A binder at this site has to cover exposed hydrophobic side chains while accommodating the charges around them. The target, a response regulator from Eubacteriales (possibly one domain of it), offers leucines, a valine and a tyrosine interspersed with acidic and basic groups, which are costly to bury without a partner. The binder is a nanobody, numbered sequentially along its chain. All structures and outcomes here come from a structural model, so they are plausible predictions that no measurement has verified.

Target: MNILVIDNDPAELERLTACLQEKGADVKVTAFTDPLLAVKYGYNNPVDVVYAKTDMRGLGGEDVARLLRNIHPDIRIELQDT

Starting nanobody: QVQLVESGGGLVQAGGSLRLSCAASGSVSSRDIWGWYRQAPGKQRELVAAILAGDRTYYADSVKGRFTISRDNAKNTVYLQMNSLKPGDTAVYYCNLLVLRPGTADDYWGQGTQVTVSS

A model of the two together, with the target as the first chain:
Amino acid sequence: MNILVIDNDPAELERLTACLQEKGADVKVTAFTDPLLAVKYGYNNPVDVVYAKTDMRGLGGEDVARLLRNIHPDIRIELQDT
Amino acid sequence: QVQLVESGGGLVQAGGSLRLSCAASGSVSSRDIWGWYRQAPGKQRELVAAILAGDRTYYADSVKGRFTISRDNAKNTVYLQMNSLKPGDTAVYYCNLLVLRPGTADDYWGQGTQVTVSS
Repeated sequence: MNILVIDNDPAELERLTACLQEKGADVKVTAFTDPLLAVKYGYNNPVDVVYAKTDMRGLGGEDVARLLRNIHPDIRIELQDT
Repeated sequence: QVQLVESGGGLVQAGGSLRLSCAASGSVSSRDIWGWYRQAPGKQRELVAAILAGDRTYYADSVKGRFTISRDNAKNTVYLQMNSLKPGDTAVYYCNLLVLRPGTADDYWGQGTQVTVSS
């Protein structure tokens, strides 16, 4: 299972990444603070789930989610509030 | 292959304004994403502003309310209006175009333009 995590706060990104990696041996987590790099990655790689914040501290997680759904129509989107 | 040409950088006193421009060679799709990045000496490059389809915009917290990104699709050009400049805005500013295609994405970078804000 390929998980993409996006959070402009490096400490929260690390915490969520560690939490998600505990889910199982078949879980691959890729993390970005830069939402444009996350979009580029998702267009070039498999992504099953996106974890992103809904607030405006980074590029809006909904915008990233909509862009990635163009390539991954069945992608699961998990929006996080602070 | 897209070439990006930046202009408008320079030396300005704190509180001043500059307008950066970046023109692309050839056509830019409405799906493509423009970004402005900056890199100060000894620091990592950071995303400053972006403009997406439907003219949705993003700004880093450090520039919100002071910087405005805009584009002119007829000219294949993105702009960054920088107002109320601070010494902490001193950096090389890079234009980025993220080209989105089915199954792939590539980005293109300008050469960078120096912005120096003196106190």

The nanobody's CDR3 lies along the target helix bearing V39, K40, Y43 and N44. Its CDR2 meets the target's G58–L59 loop and helical D63, while CDR1 and the framework cover target L36. Each mutant is made from, and compared with, the best design so far: the incumbent.

## Mutant 1: position 56

With R to Y at position 56 in CDR2, the modelled interaction gets much weaker. The arginine forms a salt bridge with target D63, despite lying near target R66. Tyrosine cannot supply that charge, a plausible cause, though the mutant has no reliable pose to inspect.

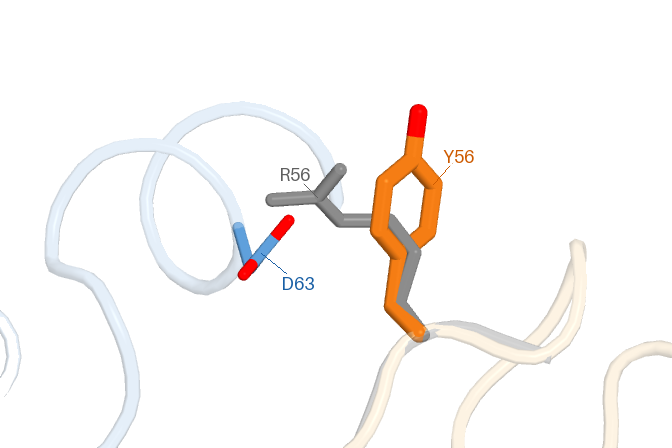
R to Y at position 56 near target D63, with the mutant superposed on the incumbent's pose, the old side chain gray, the new orange and target residues blue. Here and below, any dashes link polar atoms that lie close in one sampled model; the discussion ignores those that don't recur across predictions.

## Mutant 2: positions 56 and 103

Combining R to Y at position 56 with G to E at position 103 is computed to be strongly unfavorable. The CDR3 glycine only grazes target Y43, N44 and I71. No dependable pose emerges, and since the tyrosine does that alone, we learn little about the glutamate.

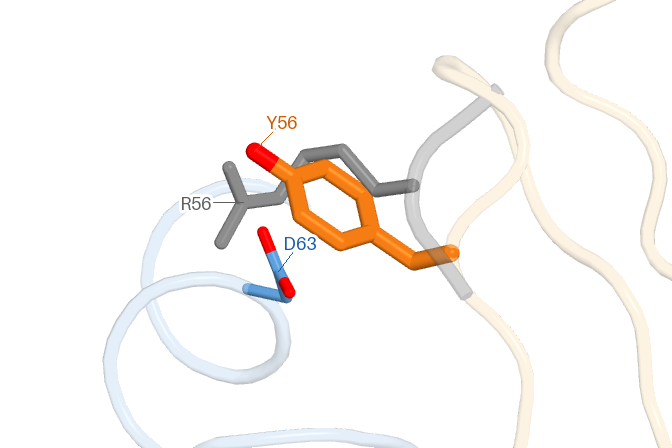
R to Y at position 56, with target D63.

## Mutant 3: position 105

A to S at position 105 in CDR3 greatly weakens the modelled interaction. The alanine nestles against target K40 and Y43, its backbone hydrogen-bonded to N44. Serine keeps that bond and adds others, to N44 and the K40 backbone, but loses the packing. I infer that a snug methyl is worth more here than extra hydrogen bonds.

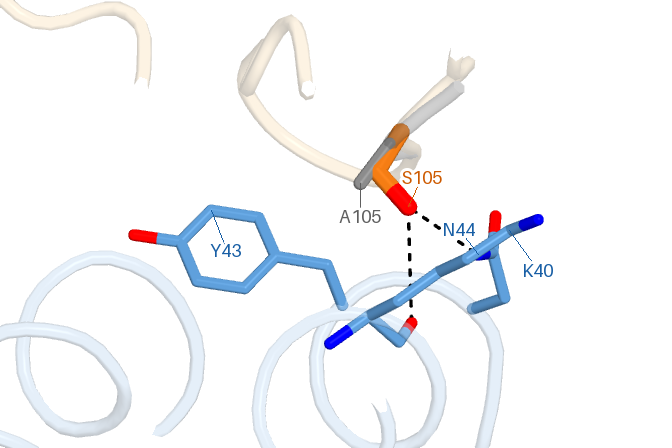
A to S at position 105, with target K40, Y43 and N44.

## Mutant 4: positions 58 and 105

Y to E at position 58, together with A to N at position 105, is computed to be highly unfavorable. The CDR2 tyrosine rests on target G58 and L59, so both mutations put polar groups where there was packing. The model cannot settle on a pose, and the blame cannot be apportioned.

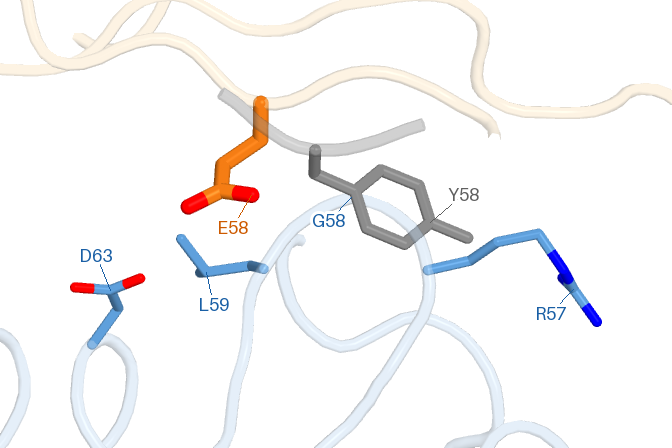
Y to E at position 58, with target R57, G58, L59 and D63.

## Mutant 5: position 52

The modelled interaction becomes far weaker with L to D at position 52. This CDR2 leucine leans on target L59. Aspartate would offer that hydrophobic surface a charge, and near target D63, which may explain why no convincing complex forms.

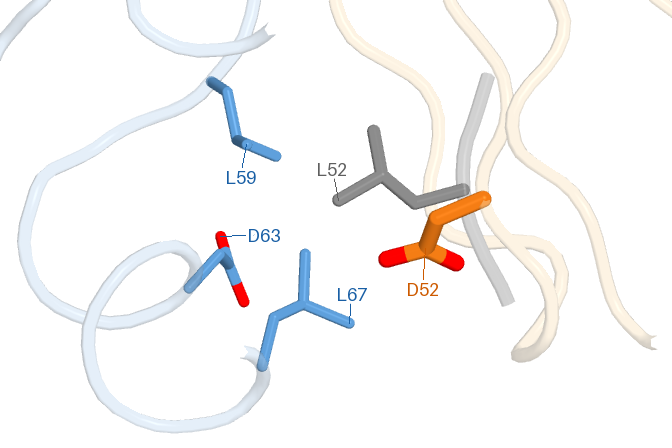
L to D at position 52, with target L59, D63 and L67.

## Mutant 6: positions 104 and 107

T to S at position 104 and D to S at position 107, both in CDR3, make the modelled interaction stronger. Binder S104 retains the main-chain hydrogen bond to target Y43 but drops the threonine's bond to N44. Binder S107 still touches target K40, without the aspartate's salt bridge. These losses do not explain the gain, and neither mutation can be credited separately. The double mutant becomes the incumbent.

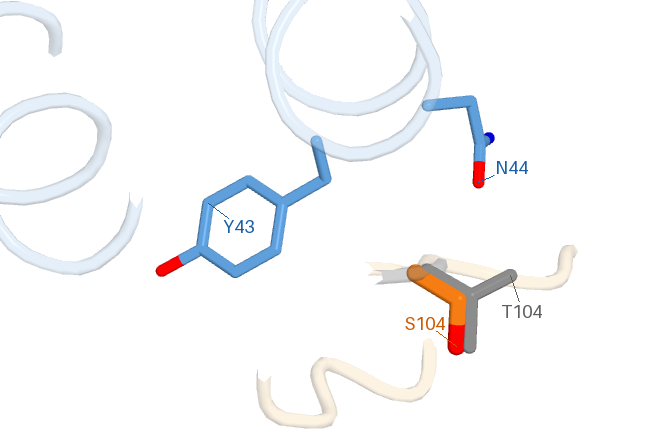
T to S at position 104, with target Y43 and N44.

## Mutant 7: positions 56 and 105

R to N at position 56 with A to V at position 105 leaves the modelled interaction much weaker. One removes the charge paired with target D63; the other adds a branched side chain against target K40 and Y43. Either could be responsible, and the pose is too uncertain to read.

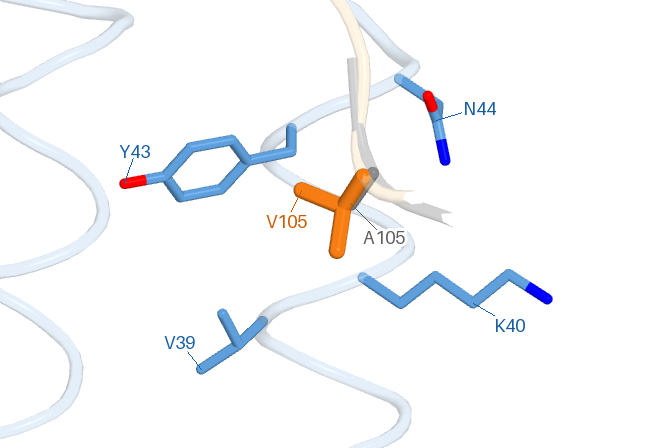
A to V at position 105, superposed on the incumbent's pose, with target V39, K40, Y43 and N44.

## Mutant 8: position 58

Y to R at position 58 is computed to be favorable. In the incumbent, the tyrosine contacts only target L59. Arginine lies across target G58 and L59 and forms a salt bridge with D63, albeit near R66. Binder R56 gives up its own bridge to D63, and binder L47 leaves target P35. The advantage probably comes from one long side chain providing both packing and charge pairing. This mutation joins the two serines in the incumbent.

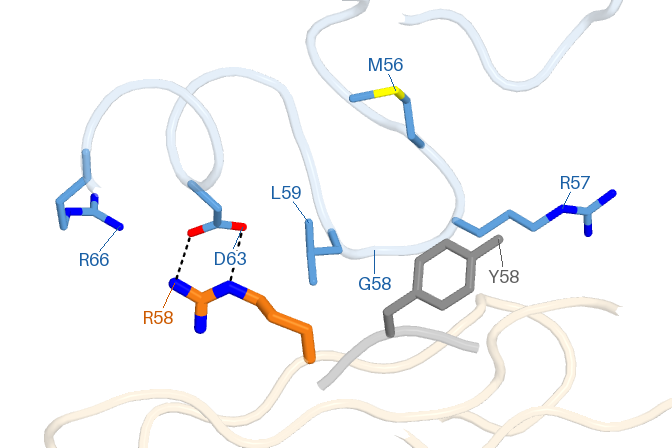
Y to R at position 58, with target G58, L59, D63 and R66.

## Mutant 9: position 58

Making R to L at position 58 weakens the modelled interaction. Leucine still covers target G58 and L59 but cannot pair with D63, which returns to binder R56. That arrangement apparently falls short of a bridge from position 58.

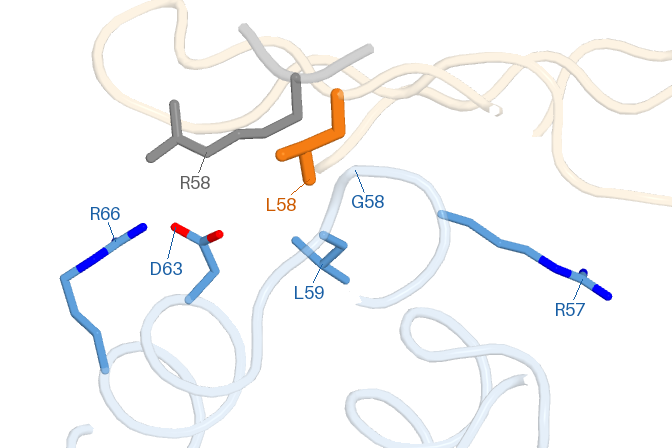
R to L at position 58, with target G58, L59, D63 and R66.

## Mutant 10: position 58

R to M at position 58 is computed to be unfavorable. Methionine preserves the contact with target G58 and L59, while binder R56 again takes over target D63 and binder L47 regains target P35. Since methionine mimics arginine's flexible stem, the charged tip is likely what is missed.

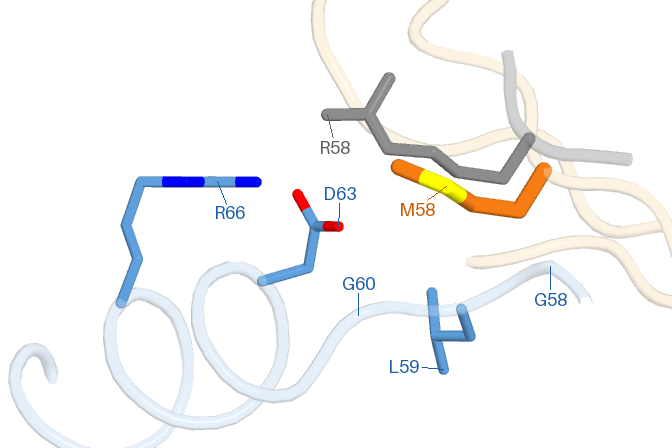
R to M at position 58, with target G58, L59, D63 and R66.

## Mutant 11: position 33

After I to R at position 33 in CDR1, the modelled interaction is far weaker. The isoleucine sits against target L36 and L67. Arginine instead contacts target Y43 and hydrogen-bonds to its backbone and to N44, with the nanobody docked differently. Presumably the leucine patch cannot accommodate a long, charged side chain.

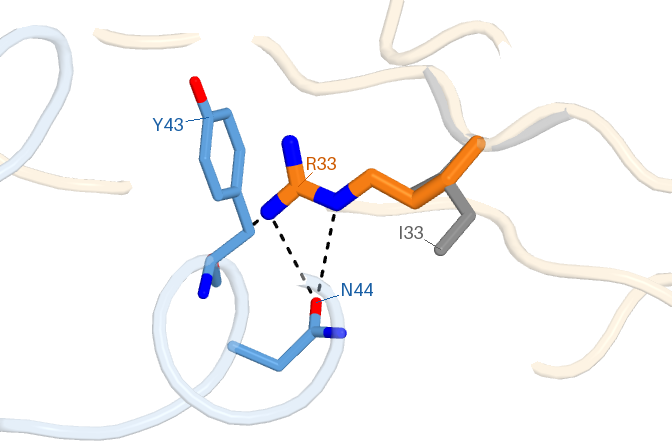
I to R at position 33, with the incumbent superposed on the mutant's pose and target Y43 and N44 drawn.

## Mutant 12: position 105

On its own, A to V at position 105 is computed to be strongly unfavorable. The alanine's fit against target K40 and Y43 gives way to no credible pose. Valine is nonpolar too, so this position seems to demand small size as well as hydrophobicity.

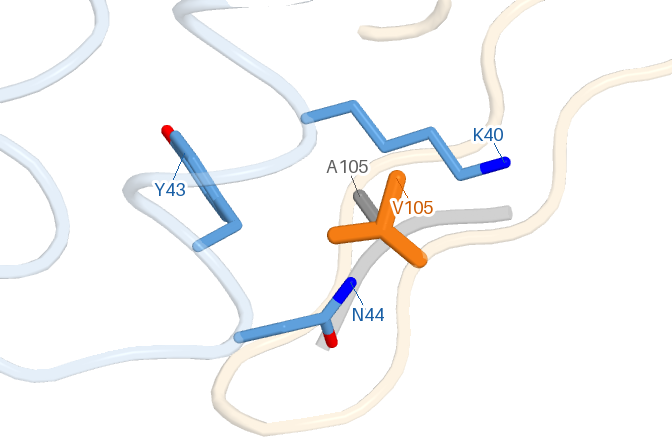
A to V at position 105, with target K40, Y43 and N44.

## Mutant 13: positions 58 and 106

Pairing R to I at position 58 with D to T at position 106 sharply weakens the modelled interaction. Isoleucine keeps target L59 but loses G58 and D63, the latter reverting to binder R56. The CDR3 aspartate brushes target K40, whereas threonine makes no lasting contact. Binder I33 also loses target L67. The direction matches the other replacements of binder R58, but either mutation could account for the larger drop.

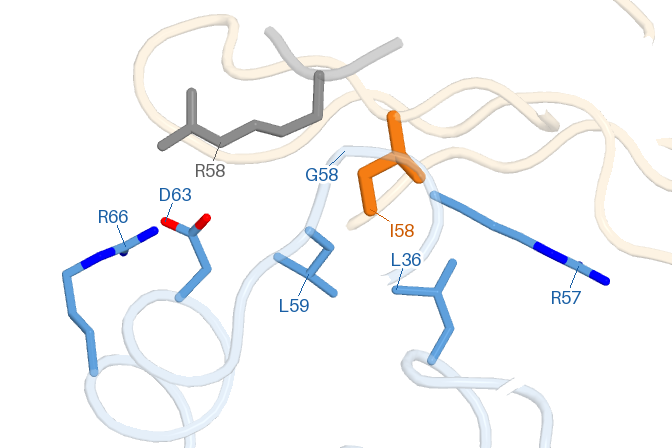
R to I at position 58, with target G58, L59, D63 and R66.

## Mutant 14: position 102

P to V at position 102 leaves the modelled interaction essentially unchanged. Both residues merely skim target I71, suggesting that this part of CDR3 contributes little directly. The incumbent keeps its proline.

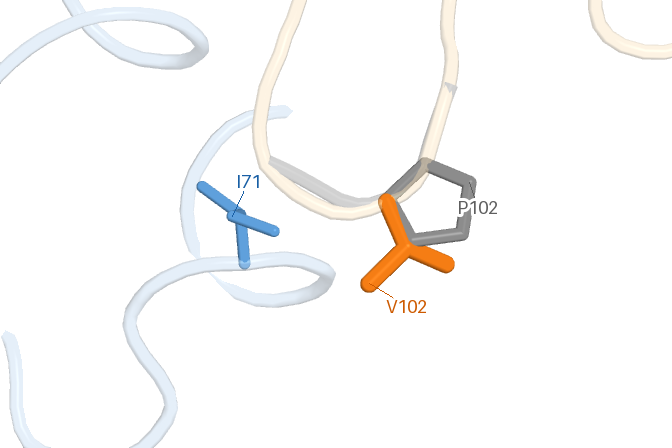
P to V at position 102, with target I71.

## Mutant 15: positions 101 and 105

R to A at position 101 plus A to N at position 105 is computed to be very unfavorable. Binder position 101 loses a glancing contact with target Y43. The asparagine touches Y43, hydrogen-bonds to its backbone and retains the bond to N44, but no longer rests on K40. Binder S104 loses its main-chain bond to target Y43, and contacts around the target's R57–L59 loop rearrange. Crowding at 105 would fit the earlier mutants, although the mutation at 101 may contribute.

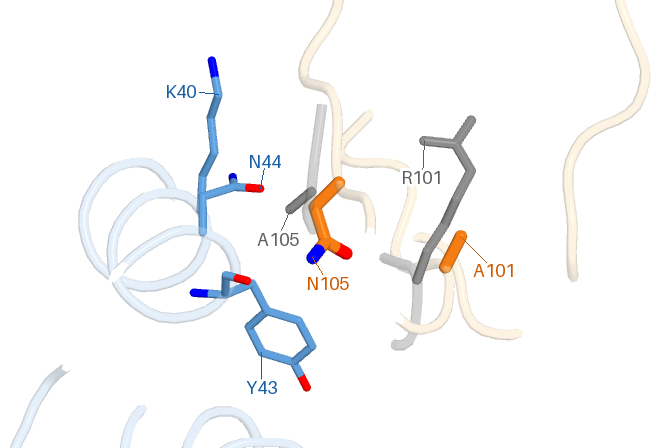
A to N at position 105 and R to A at position 101, with target K40, Y43 and N44.

## Mutant 16: position 98

L to D at position 98 in CDR3 makes the modelled interaction much weaker. The leucine lies against target V39 and K40. Aspartate might seem a natural partner for lysine, yet no trustworthy pose results. The leucine probably uses the lysine's hydrocarbon stem, a poor neighbor for a carboxylate.

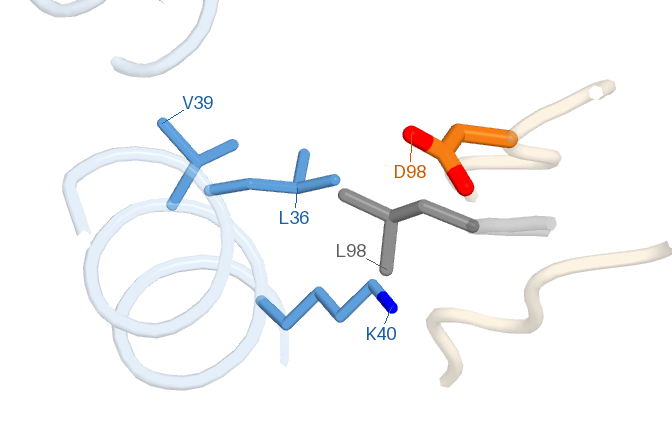
L to D at position 98, with target L36, V39 and K40.

## What the target wants

The best design is mutant 8, carrying Y to R at position 58, T to S at position 104 and D to S at position 107. Its modelled interaction is much stronger than the starting nanobody's, and its interface is predicted with confidence.

Final nanobody: QVQLVESGGGLVQAGGSLRLSCAASGSVSSRDIWGWYRQAPGKQRELVAAILAGDRTRYADSVKGRFTISRDNAKNTVYLQMNSLKPGDTAVYYCNLLVLRPGSADSYWGQGTQVTVSS

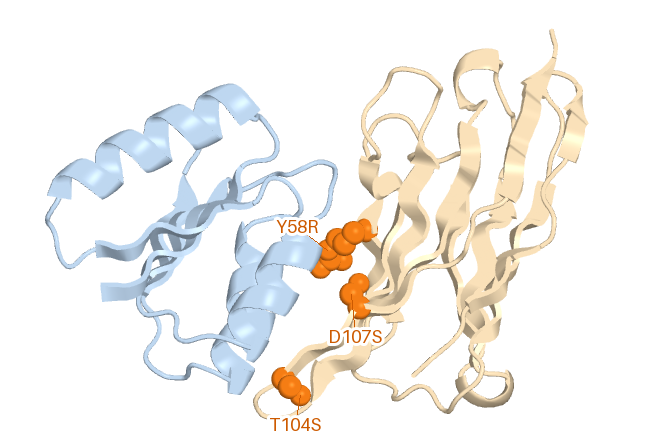
The final complex, with the target pale blue, the binder pale orange and side chains that differ from the start as orange spheres.

The predictions favor a hydrophobic center: binder I33 against target L36 and L67, binder L98 against target V39 and K40, and leucine retained at binder position 52. At 105 they favor alanine, small and nonpolar, where CDR3 runs close enough to bond through its backbone to target Y43 and N44. Serines at 104 and 107 are favored as a pair, and position 102 tolerates valine.

At binder position 58, arginine is preferred, apparently because it both covers the target's G58–L59 loop and reaches D63. No mutant supports replacing binder R56, though its role once R58 holds D63 is untested. Also untested are binder L100 against target Y43 and the framework contacts, including binder Y37 with target D34 and binder E46 with target R57.

The predictions argue against charge at 33, 52 or 98, extra bulk or polarity at 105, and purely hydrophobic replacements at 58. Added hydrogen bonds appear to be a poor trade wherever they cost close packing.